Engineer: How does a small protein grip a surface crowded with arginine and lysine, whose charged, flexible side chains are at home in water? That is the problem posed by this site on a helix-turn-helix transcriptional regulator from Pseudoxanthomonas.

The target sequence is: MTIFCSPQFVRVRDIVNTPPKGDRPASRGLLSVSASHWHDGVRRGIYPKGIKLSPRVTVWRLDDVLAIADKAGAR

The starting design, a 93-residue minibinder, is: NKLLKKKKRKKLLARLAARSAAALARIAGMSPEETLRMIKKLYDKDINTADKYSNAFIVKYPNKPEYIDKLLDIFYDNGSSPDDLAEMKSILN

Structure prediction before any mutation:
């Protein structure tokens, strides 16, 4: 049996809480952190390094982000 | 260093222009607002095409910080780090 799954990827807007901006309402991400906190953590090596799909688009594996959420919940 | 920044700006704009001539022609008749709306939607559909139009937008408006800031907001929402955006903004200024 072969299971052929594409891994799901998320962008920073899916990971972090975002404040409202113009017509865009506030949104909650997978983690209760700001975008600044997330990017600082990536730079410091606390969070996984993203995968650049293009010069302007970086994604993270959903499983890696969910693992972070599970670790924070266990505390 | 102003000289290093000027070299980086020239190199950046030349690289973007070489990759965006067709896209620049396609946005020539569009307002900056129409172009930004299109780019934002394209980042959900076709990242490579969105990058081409973003490159053309920068080449078209290199001296319009209000338009560049709106484009950089789109990049931020798609995963560009604040450090990368600050570097790009510094190079363009």
């Amino acid at each position: 049996m072969t299971i052929f799954c594409s891994p799901q990827f998320v962008r920073v807007r899916d990971i972090v809480n975002t404040p409202p901006k113009g017509d865009r309402p506030a949104s909650r991400g997978l983690l209760s952190v700001s975008a600044s906190h997330w990017h600082d953590g990536v730079r410091r090596g606390i969070y996984p390094k993203g995968i650049k799909l293009s010069p302007r688009v970086t994604v993270w594996r959903l499983d890696d982000v969910l693992a972070i959420a599970d670790k924070a919940g266990a505390r | 260093n102003k000289l290093l920044k000027k070299k980086k700006r020239k190199k950046l704009l030349a690289r973007l222009a070489a990759r965006s001539a067709a896209a620049l022609a396609r946005i020539a008749g569009m307002s900056p607002e129409e172009t930004l709306r299109m780019i934002k939607k394209l980042y959900d559909k076709d990242i490579n095409t969105a990058d081409k139009y973003s490159n053309a937008f920068i080449v078209k408006y290199p001296n319009k910080p209000e338009y560049i800031d709106k484009l950089l907001d789109i990049f931020y929402d798609n995963g560009s780090s604040p450090d990368d955006l600050a570097e790009m903004k510094s190079i363009l200024n």

Analyst: Every structure and outcome here is computed, not measured. The target offers Arg11, Lys21, Arg24 and Arg56 on loops, Arg13 and His39 on helices, and Leu53, Ser54, Val57 and Thr58 on strands. Each variant is compared with its parent, the best design so far.

Engineer: Take D44W with D51E. Binder Asp44, in helix 2, forms a salt bridge with target Arg13. Asp51, in helix 3, hydrogen-bonds to target Ser54 and through the backbone to Arg56.

Analyst: The pair is predicted to strengthen binding and becomes the parent. Trp44 lies against target Arg11. Glu51 hydrogen-bonds to Ser54 and the Arg56 backbone, rests along Ser54, Pro55 and Arg56, and adds a salt bridge to Arg56. Its extra methylene probably supplies the reach, though either swap could account for the gain.

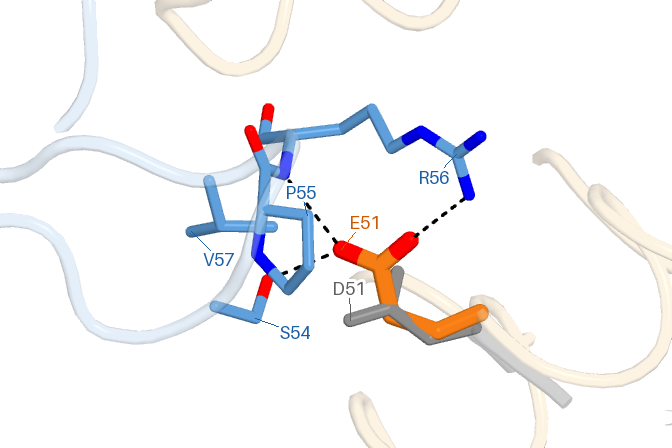
D51E beside target Ser54, Pro55, Arg56 and Val57, with the old side chain gray, the new one orange and target residues blue. Only one of the repeated predictions is pictured each time, with dashes for its possible hydrogen bonds; some don't hold up in repeat predictions, and the text doesn't count them.

Engineer: What about F75I with S80D? Binder Phe75, in helix 4, leans on target Arg56, and Ser80, in the following loop, hydrogen-bonds to that arginine's backbone.

Analyst: The calculation strongly disfavors them and finds no reliable binding arrangement. Isoleucine lacks a flat face for arginine to lie on, and aspartate cannot donate serine's hydrogen bond. Either might be responsible.

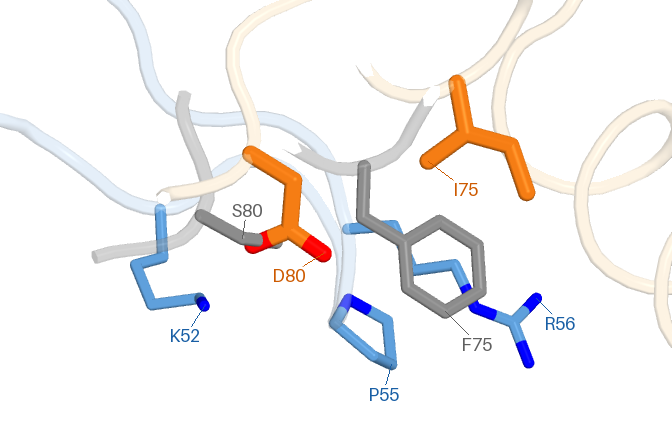
S80D and F75I with target Lys52, Pro55 and Arg56.

Engineer: And F75Y with N78D? Phe75 contacts target Arg56. Binder Asn78, also in helix 4, hydrogen-bonds to target Arg11, touches Val57 and pairs backbone to backbone with Thr58.

Analyst: The modelled interaction gets weaker. The binder shifts, with Tyr75 against target Arg56 and Val57. Asp78 forms a salt bridge with Arg11 but loses the Thr58 pairing, so the new charge pair may not repay the displacement.

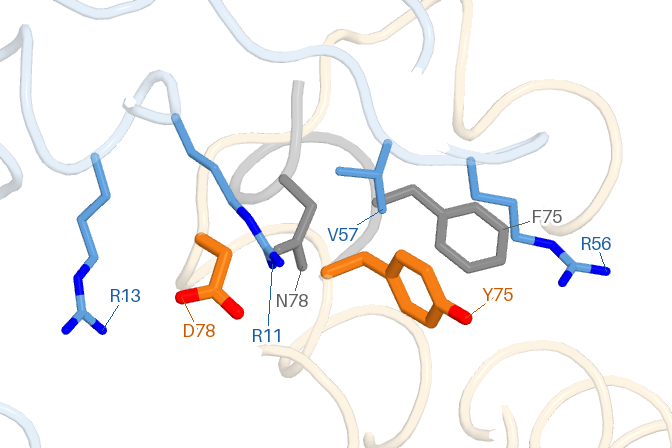
N78D and F75Y with target Arg11, Arg13, Arg56 and Val57.

Engineer: Binder Ser81, in the loop, only grazes target His39. What does S81V do?

Analyst: It is predicted to be very harmful, leaving no dependable model of the complex. So light a contact doesn't explain that. Perhaps a branched, nonpolar side chain upsets the loop's shape.

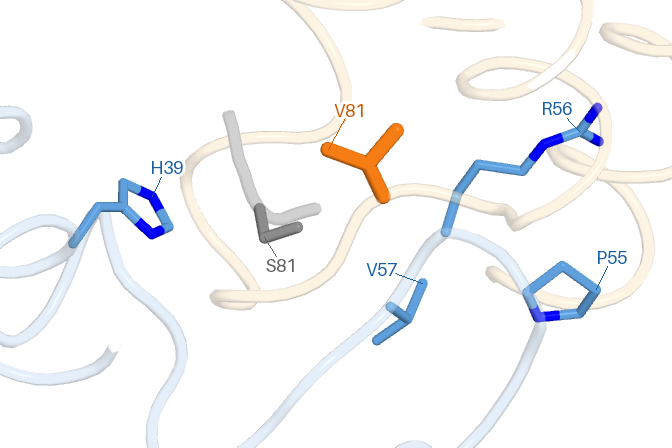
S81V, laid onto the parent's pose, with target His39, Pro55, Arg56 and Val57.

Engineer: Consider Y76F with D83T. Binder Tyr76, in helix 4, rests on target Ala35, and Asp83, in helix 5, brushes target Arg43.

Analyst: Predicted binding weakens sharply, and the binder's placement becomes uncertain. A hydroxyl and a negative charge disappear together, but the parent's contacts give no clear reason why either should matter so much.

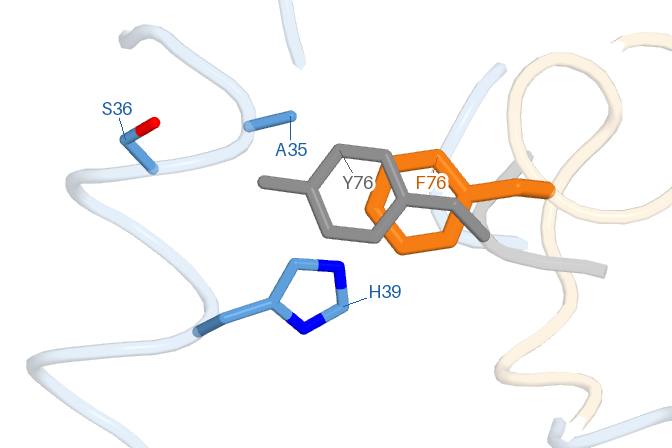
Y76F with target Ala35, Ser36 and His39.

Engineer: How does I58N fare? Binder Ile58, in helix 3, sits at the fringe of target Arg56.

Analyst: It is disfavored by the calculation. Asn58 is just as marginal to Arg56, so the contacts don't account for it. Isoleucine may help pack the binder's own helices.

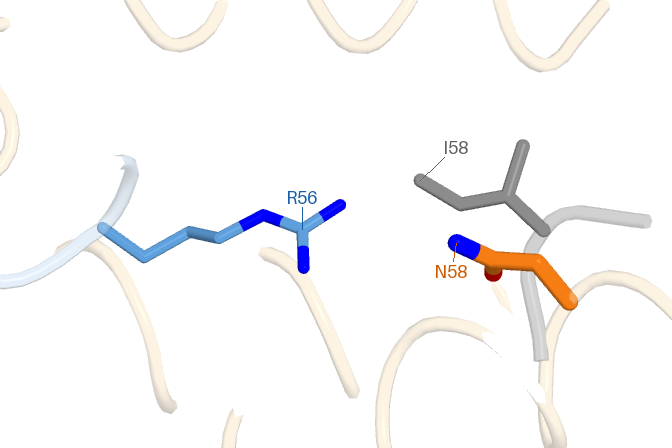
I58N with target Arg56.

Engineer: Now Y76R alone, replacing the binder ring that rests on target Ala35.

Analyst: This swap is predicted to be helpful, and it is carried forward. Arg76 ends up near target Lys21, a like charge, which hardly explains a gain. However, neighboring binder Asp77 acquires a backbone-to-backbone hydrogen bond with target Arg13, so the benefit may come from how the end of helix 4 settles.

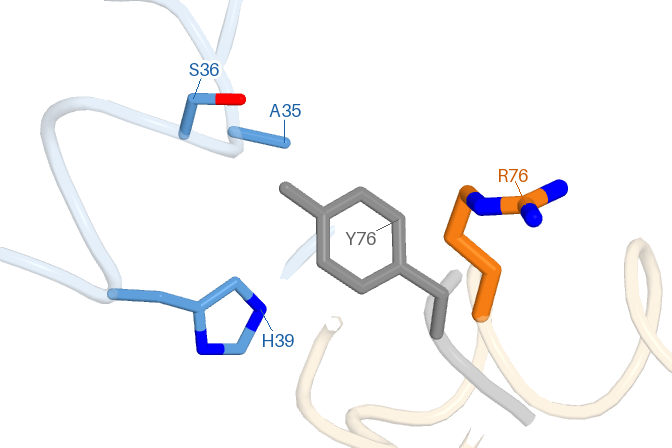
Y76R with target Ala35, Ser36 and His39.

Engineer: What happens with Y43F and S80E? Binder Tyr43, in helix 2, has a backbone hydrogen bond with target Arg11 and lies against Val57. Ser80 now just skims target His39, Pro55 and Arg56.

Analyst: The modelled interaction gets much weaker. The binder moves, Phe43 makes its backbone bond with target Arg13 instead, and Glu80 finds no salt bridge. Binder Trp44 leaves Arg11 and Ile47 leaves Val57. Either the missing hydroxyl or the added acid could be unseating it.

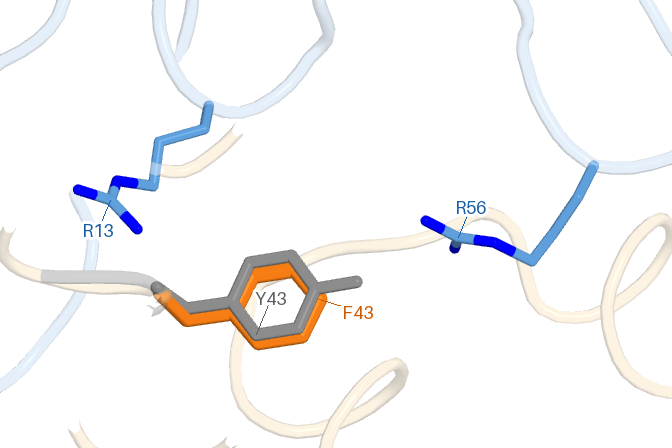
Y43F, with the old binder laid onto the new pose, near target Arg13 and Arg56.

Engineer: Take E51V, D73Y and N78I together. Binder Glu51 holds target Ser54 through Arg56, Asp73 in helix 4 forms a salt bridge with target Lys21, and Asn78 bonds to Arg11 and Thr58.

Analyst: The calculation disfavors this heavily, and no credible pose emerges. Two salt bridges and several side-chain hydrogen bonds become impossible at once, which hydrophobic bulk seems unable to offset.

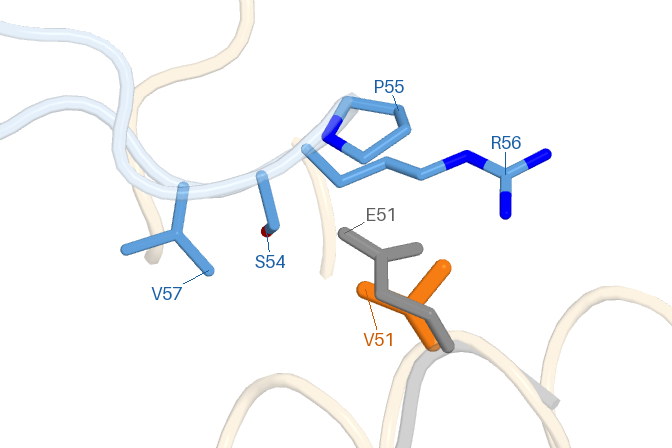
E51V, laid onto the parent's pose, with target Ser54, Pro55, Arg56 and Val57.

Engineer: And E51A, F75L and M88F? All three binder residues meet target Arg56: Glu51 by salt bridge and hydrogen bond, Phe75 by packing, and Met88, in helix 5, only faintly.

Analyst: They are predicted to weaken binding greatly, with no settled docking position. Arg56 loses both a countercharge and an aromatic neighbor, a plausible cause, although Phe88 may contribute.

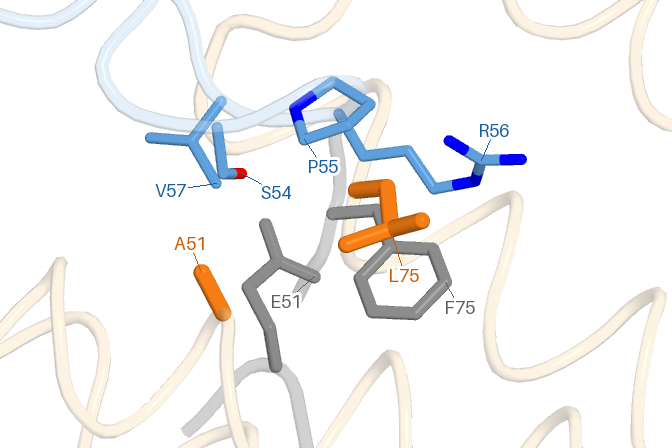
E51A and F75L with target Ser54, Pro55, Arg56 and Val57.

Engineer: Binder Gly79 sits in the loop, lightly touching target Val12, His39, Arg56 and Thr58. What about G79P?

Analyst: Here the modelled interaction gets far weaker, and the complex cannot be placed with confidence. Glycine allows turns that proline's ring forbids. It also takes almost no room, which probably matters next to the backbone pairing of binder Asn78.

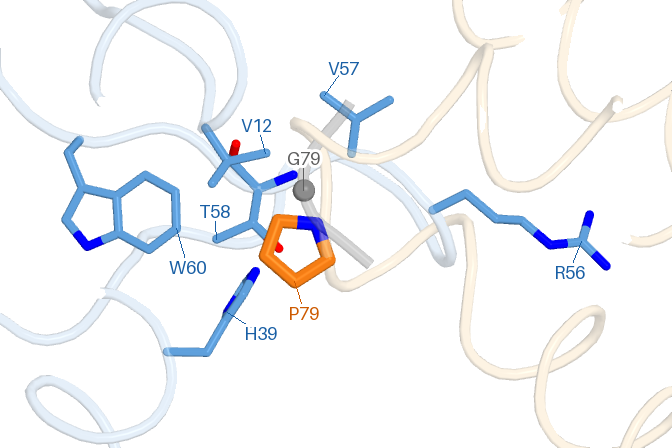
G79P, laid onto the parent's pose, with target Val12, His39, Arg56, Val57, Thr58 and Trp60.

Engineer: Suppose we combine W44D, I47Q and E51N. Binder Trp44 covers target Arg11, Ile47 in helix 3 nestles against Leu53 and Val57, and Glu51 grips the Arg56 loop.

Analyst: That combination is predicted to be severely harmful and yields no trustworthy arrangement. Glutamine is a poor chemical match for the target's small hydrophobic patch, asparagine cannot form a salt bridge, and the tryptophan ring is gone. Their shares can't be separated.

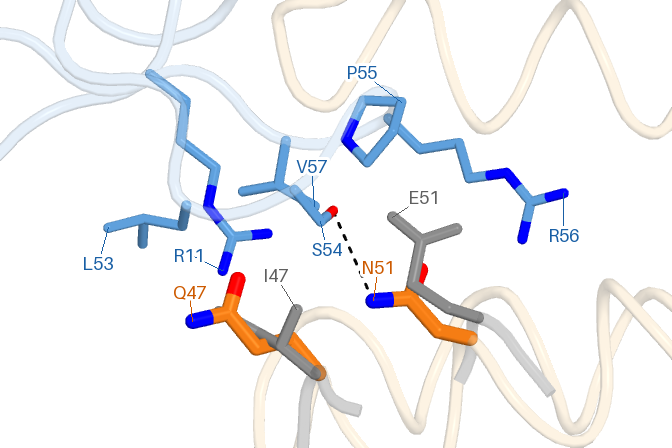
E51N and I47Q with target Arg11, Leu53, Ser54, Pro55, Arg56 and Val57.

Engineer: What of N78D with G79H? Binder Asn78 contacts target Arg11, Val57 and Thr58, while Gly79 lies lightly between Val12, His39, Arg56 and Thr58.

Analyst: Both together are strongly disfavored by the calculation. Asp78 forms a salt bridge with target Arg13 and His79 a backbone hydrogen bond with His39, but the Thr58 pairing goes, as does binder Glu51's bond to the Arg56 backbone. The new contacts appear to come at the expense of more useful ones.

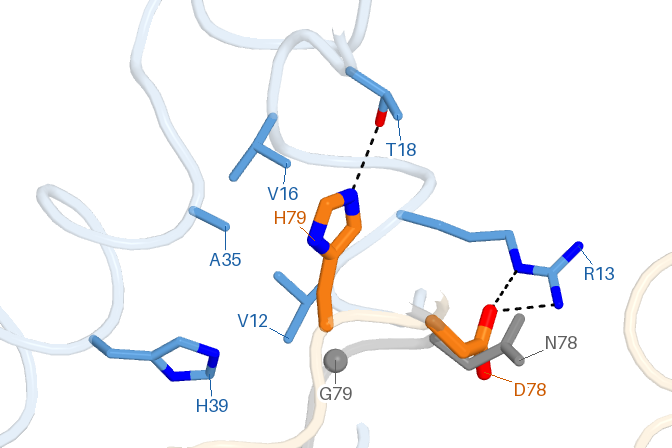
G79H and N78D, with the old binder laid onto the new pose, near target Val12, Arg13, Ala35 and His39.

Engineer: E51M with N78M puts methionine at two polar binder positions, one bonded to target Ser54 and Arg56, the other to Arg11 and Thr58.

Analyst: Predicted binding falls steeply, and no convincing pose remains. Methionine has roughly glutamate's length but no charge and little hydrogen-bonding ability, so filling the space is apparently insufficient at one or both positions.

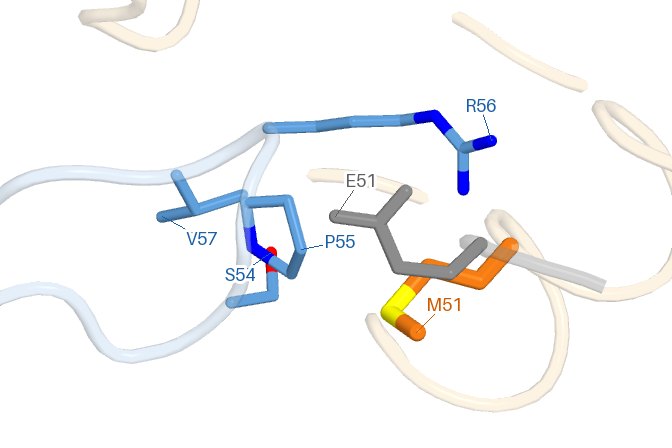
E51M with target Ser54, Pro55, Arg56 and Val57.

Engineer: How about I58D and F75Q? Binder Ile58 is at the edge of target Arg56, and Phe75 presses against it.

Analyst: The pair is predicted to do great harm, leaving the docking unresolved. Polar partners might seem to suit arginine, but these two hydrophobic residues may support both its side chain and the binder's fold. That would fit the loss with I58N.

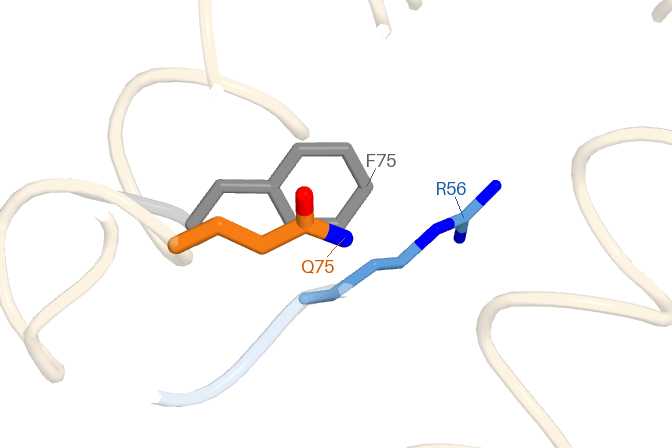
F75Q with target Arg56.

Engineer: S20A and A25K are in the binder's helix 1, where neither original residue has a lasting contact with the target.

Analyst: They are favored by the calculation and join the parent. Neither new residue makes steady contact either, and binder Arg76 merely comes near target Arg24, another like charge. The interface doesn't explain the gain, though alanine's preference for helices might steady the fold.

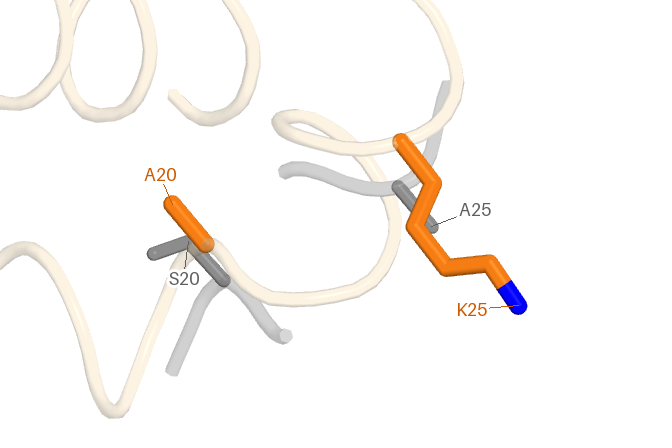
S20A and A25K, with no target residue close enough to be drawn.

Engineer: Take E51D with S80D. Binder Glu51 spans target Ser54, Pro55 and Arg56, and Ser80 is in slight contact with His39, Pro55 and Arg56.

Analyst: The modelled interaction weakens by a wide margin. In a shifted pose, Asp51 forms salt bridges with target Arg11 and Arg56 but gives up Ser54, and Asp80 makes only glancing contacts. Binder Tyr43 and Trp44 both leave Arg11. Shorter reach may matter, and every variant with an acid at binder position 80 has fared badly, though always alongside another swap.

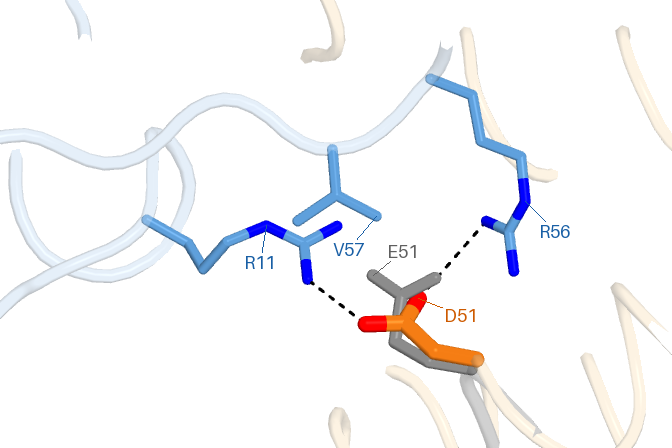
E51D, with the old binder laid onto the new pose, near target Arg11, Arg56 and Val57.

Engineer: What do K40E, N55D and S80R give? Binder Lys40, in helix 2, has no regular partner. Asn55, in helix 3, hydrogen-bonds to target Arg56, and Ser80 brushes that same arginine.

Analyst: The trio is predicted to strengthen binding and is kept. Glu40 forms a salt bridge with target Arg24, Asp55 forms one with Arg56, and binder Asp69 now pairs with target Lys21. Arg80 lies against Arg56 despite their like charges. Arginines can stack when nearby acids offset the repulsion, which may apply here, but no single swap can take the credit.

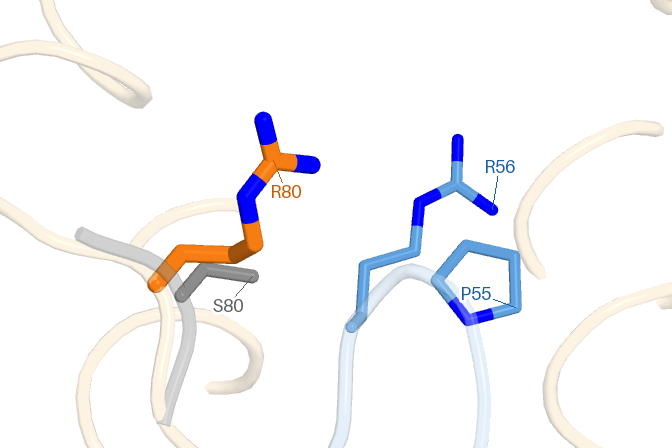
S80R with target Pro55 and Arg56.

Engineer: And L16V with Y43R? Binder Leu16, in helix 1, is just within reach of target Arg56. Tyr43 lies against Arg56 and Val57 and keeps its backbone bond with Arg11.

Analyst: This is predicted to be highly harmful, with no well-defined complex. Trading a ring for a positive charge among target arginines could be the cause, as could valine's poorer fit in a helix.

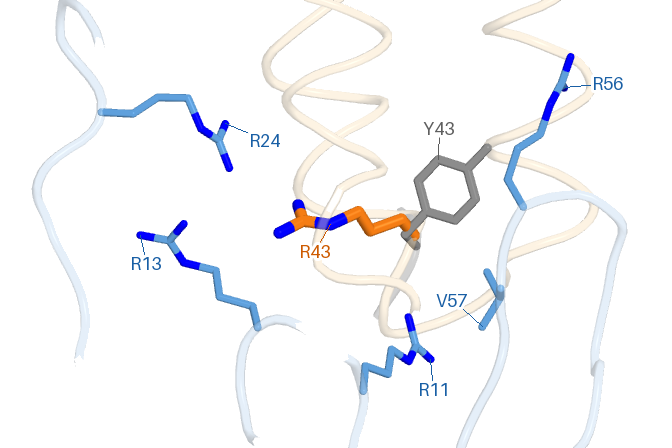
Y43R, laid onto the parent's pose, with target Arg11, Arg13, Arg24, Arg56 and Val57.

Engineer: Which design comes out best overall?

Analyst: The one carrying S20A, A25K, K40E, D44W, D51E, N55D, Y76R and S80R. The calculation favors it greatly over the start and models its interface confidently.

Its sequence is: NKLLKKKKRKKLLARLAARAAAALKRIAGMSPEETLRMIEKLYWKDINTAEKYSDAFIVKYPNKPEYIDKLLDIFRDNGRSPDDLAEMKSILN

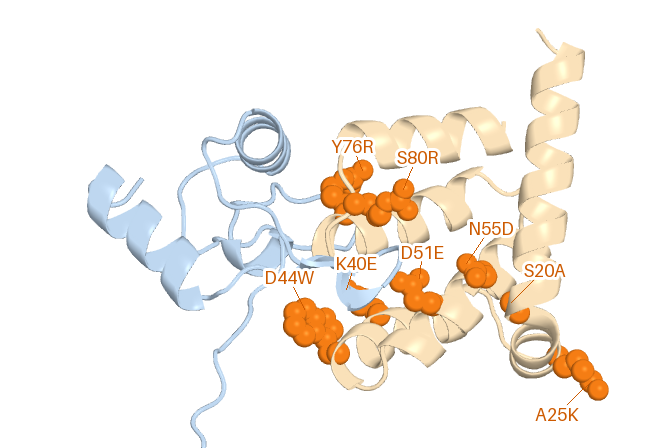
The whole final complex, with the target pale blue, the binder pale orange and side chains that differ from the start as orange spheres.

Engineer: So what does this target want from a binder?

Analyst: The predictions favor surrounding target Arg56 with both acids and packing surfaces: binder Glu51, which also reaches Ser54, and Asp55, together with Tyr43, Phe75 and Arg80. They favor Ile47 on the target's Leu53 and Val57, and Trp44 on Arg11. Binder Asn78 and Asp77 pair their backbones with target Thr58 and Arg13, while Glu40, Asp69, Asp73 and Asp77 supply negative charge for Lys21, Arg24 and Arg13. Many of these preferences rest on combined swaps. Single swaps support arginine over tyrosine at binder position 76, and keeping Ile58, Gly79 and Ser81.

The predictions argue against shortening or neutralizing binder Glu51, replacing Asn78 or the rings at 43 and 75, putting an acid at 80, or placing proline at 79 or valine at 81. Even on this positive surface, they favor extra salt bridges only where the packing and backbone hydrogen bonds stay in place.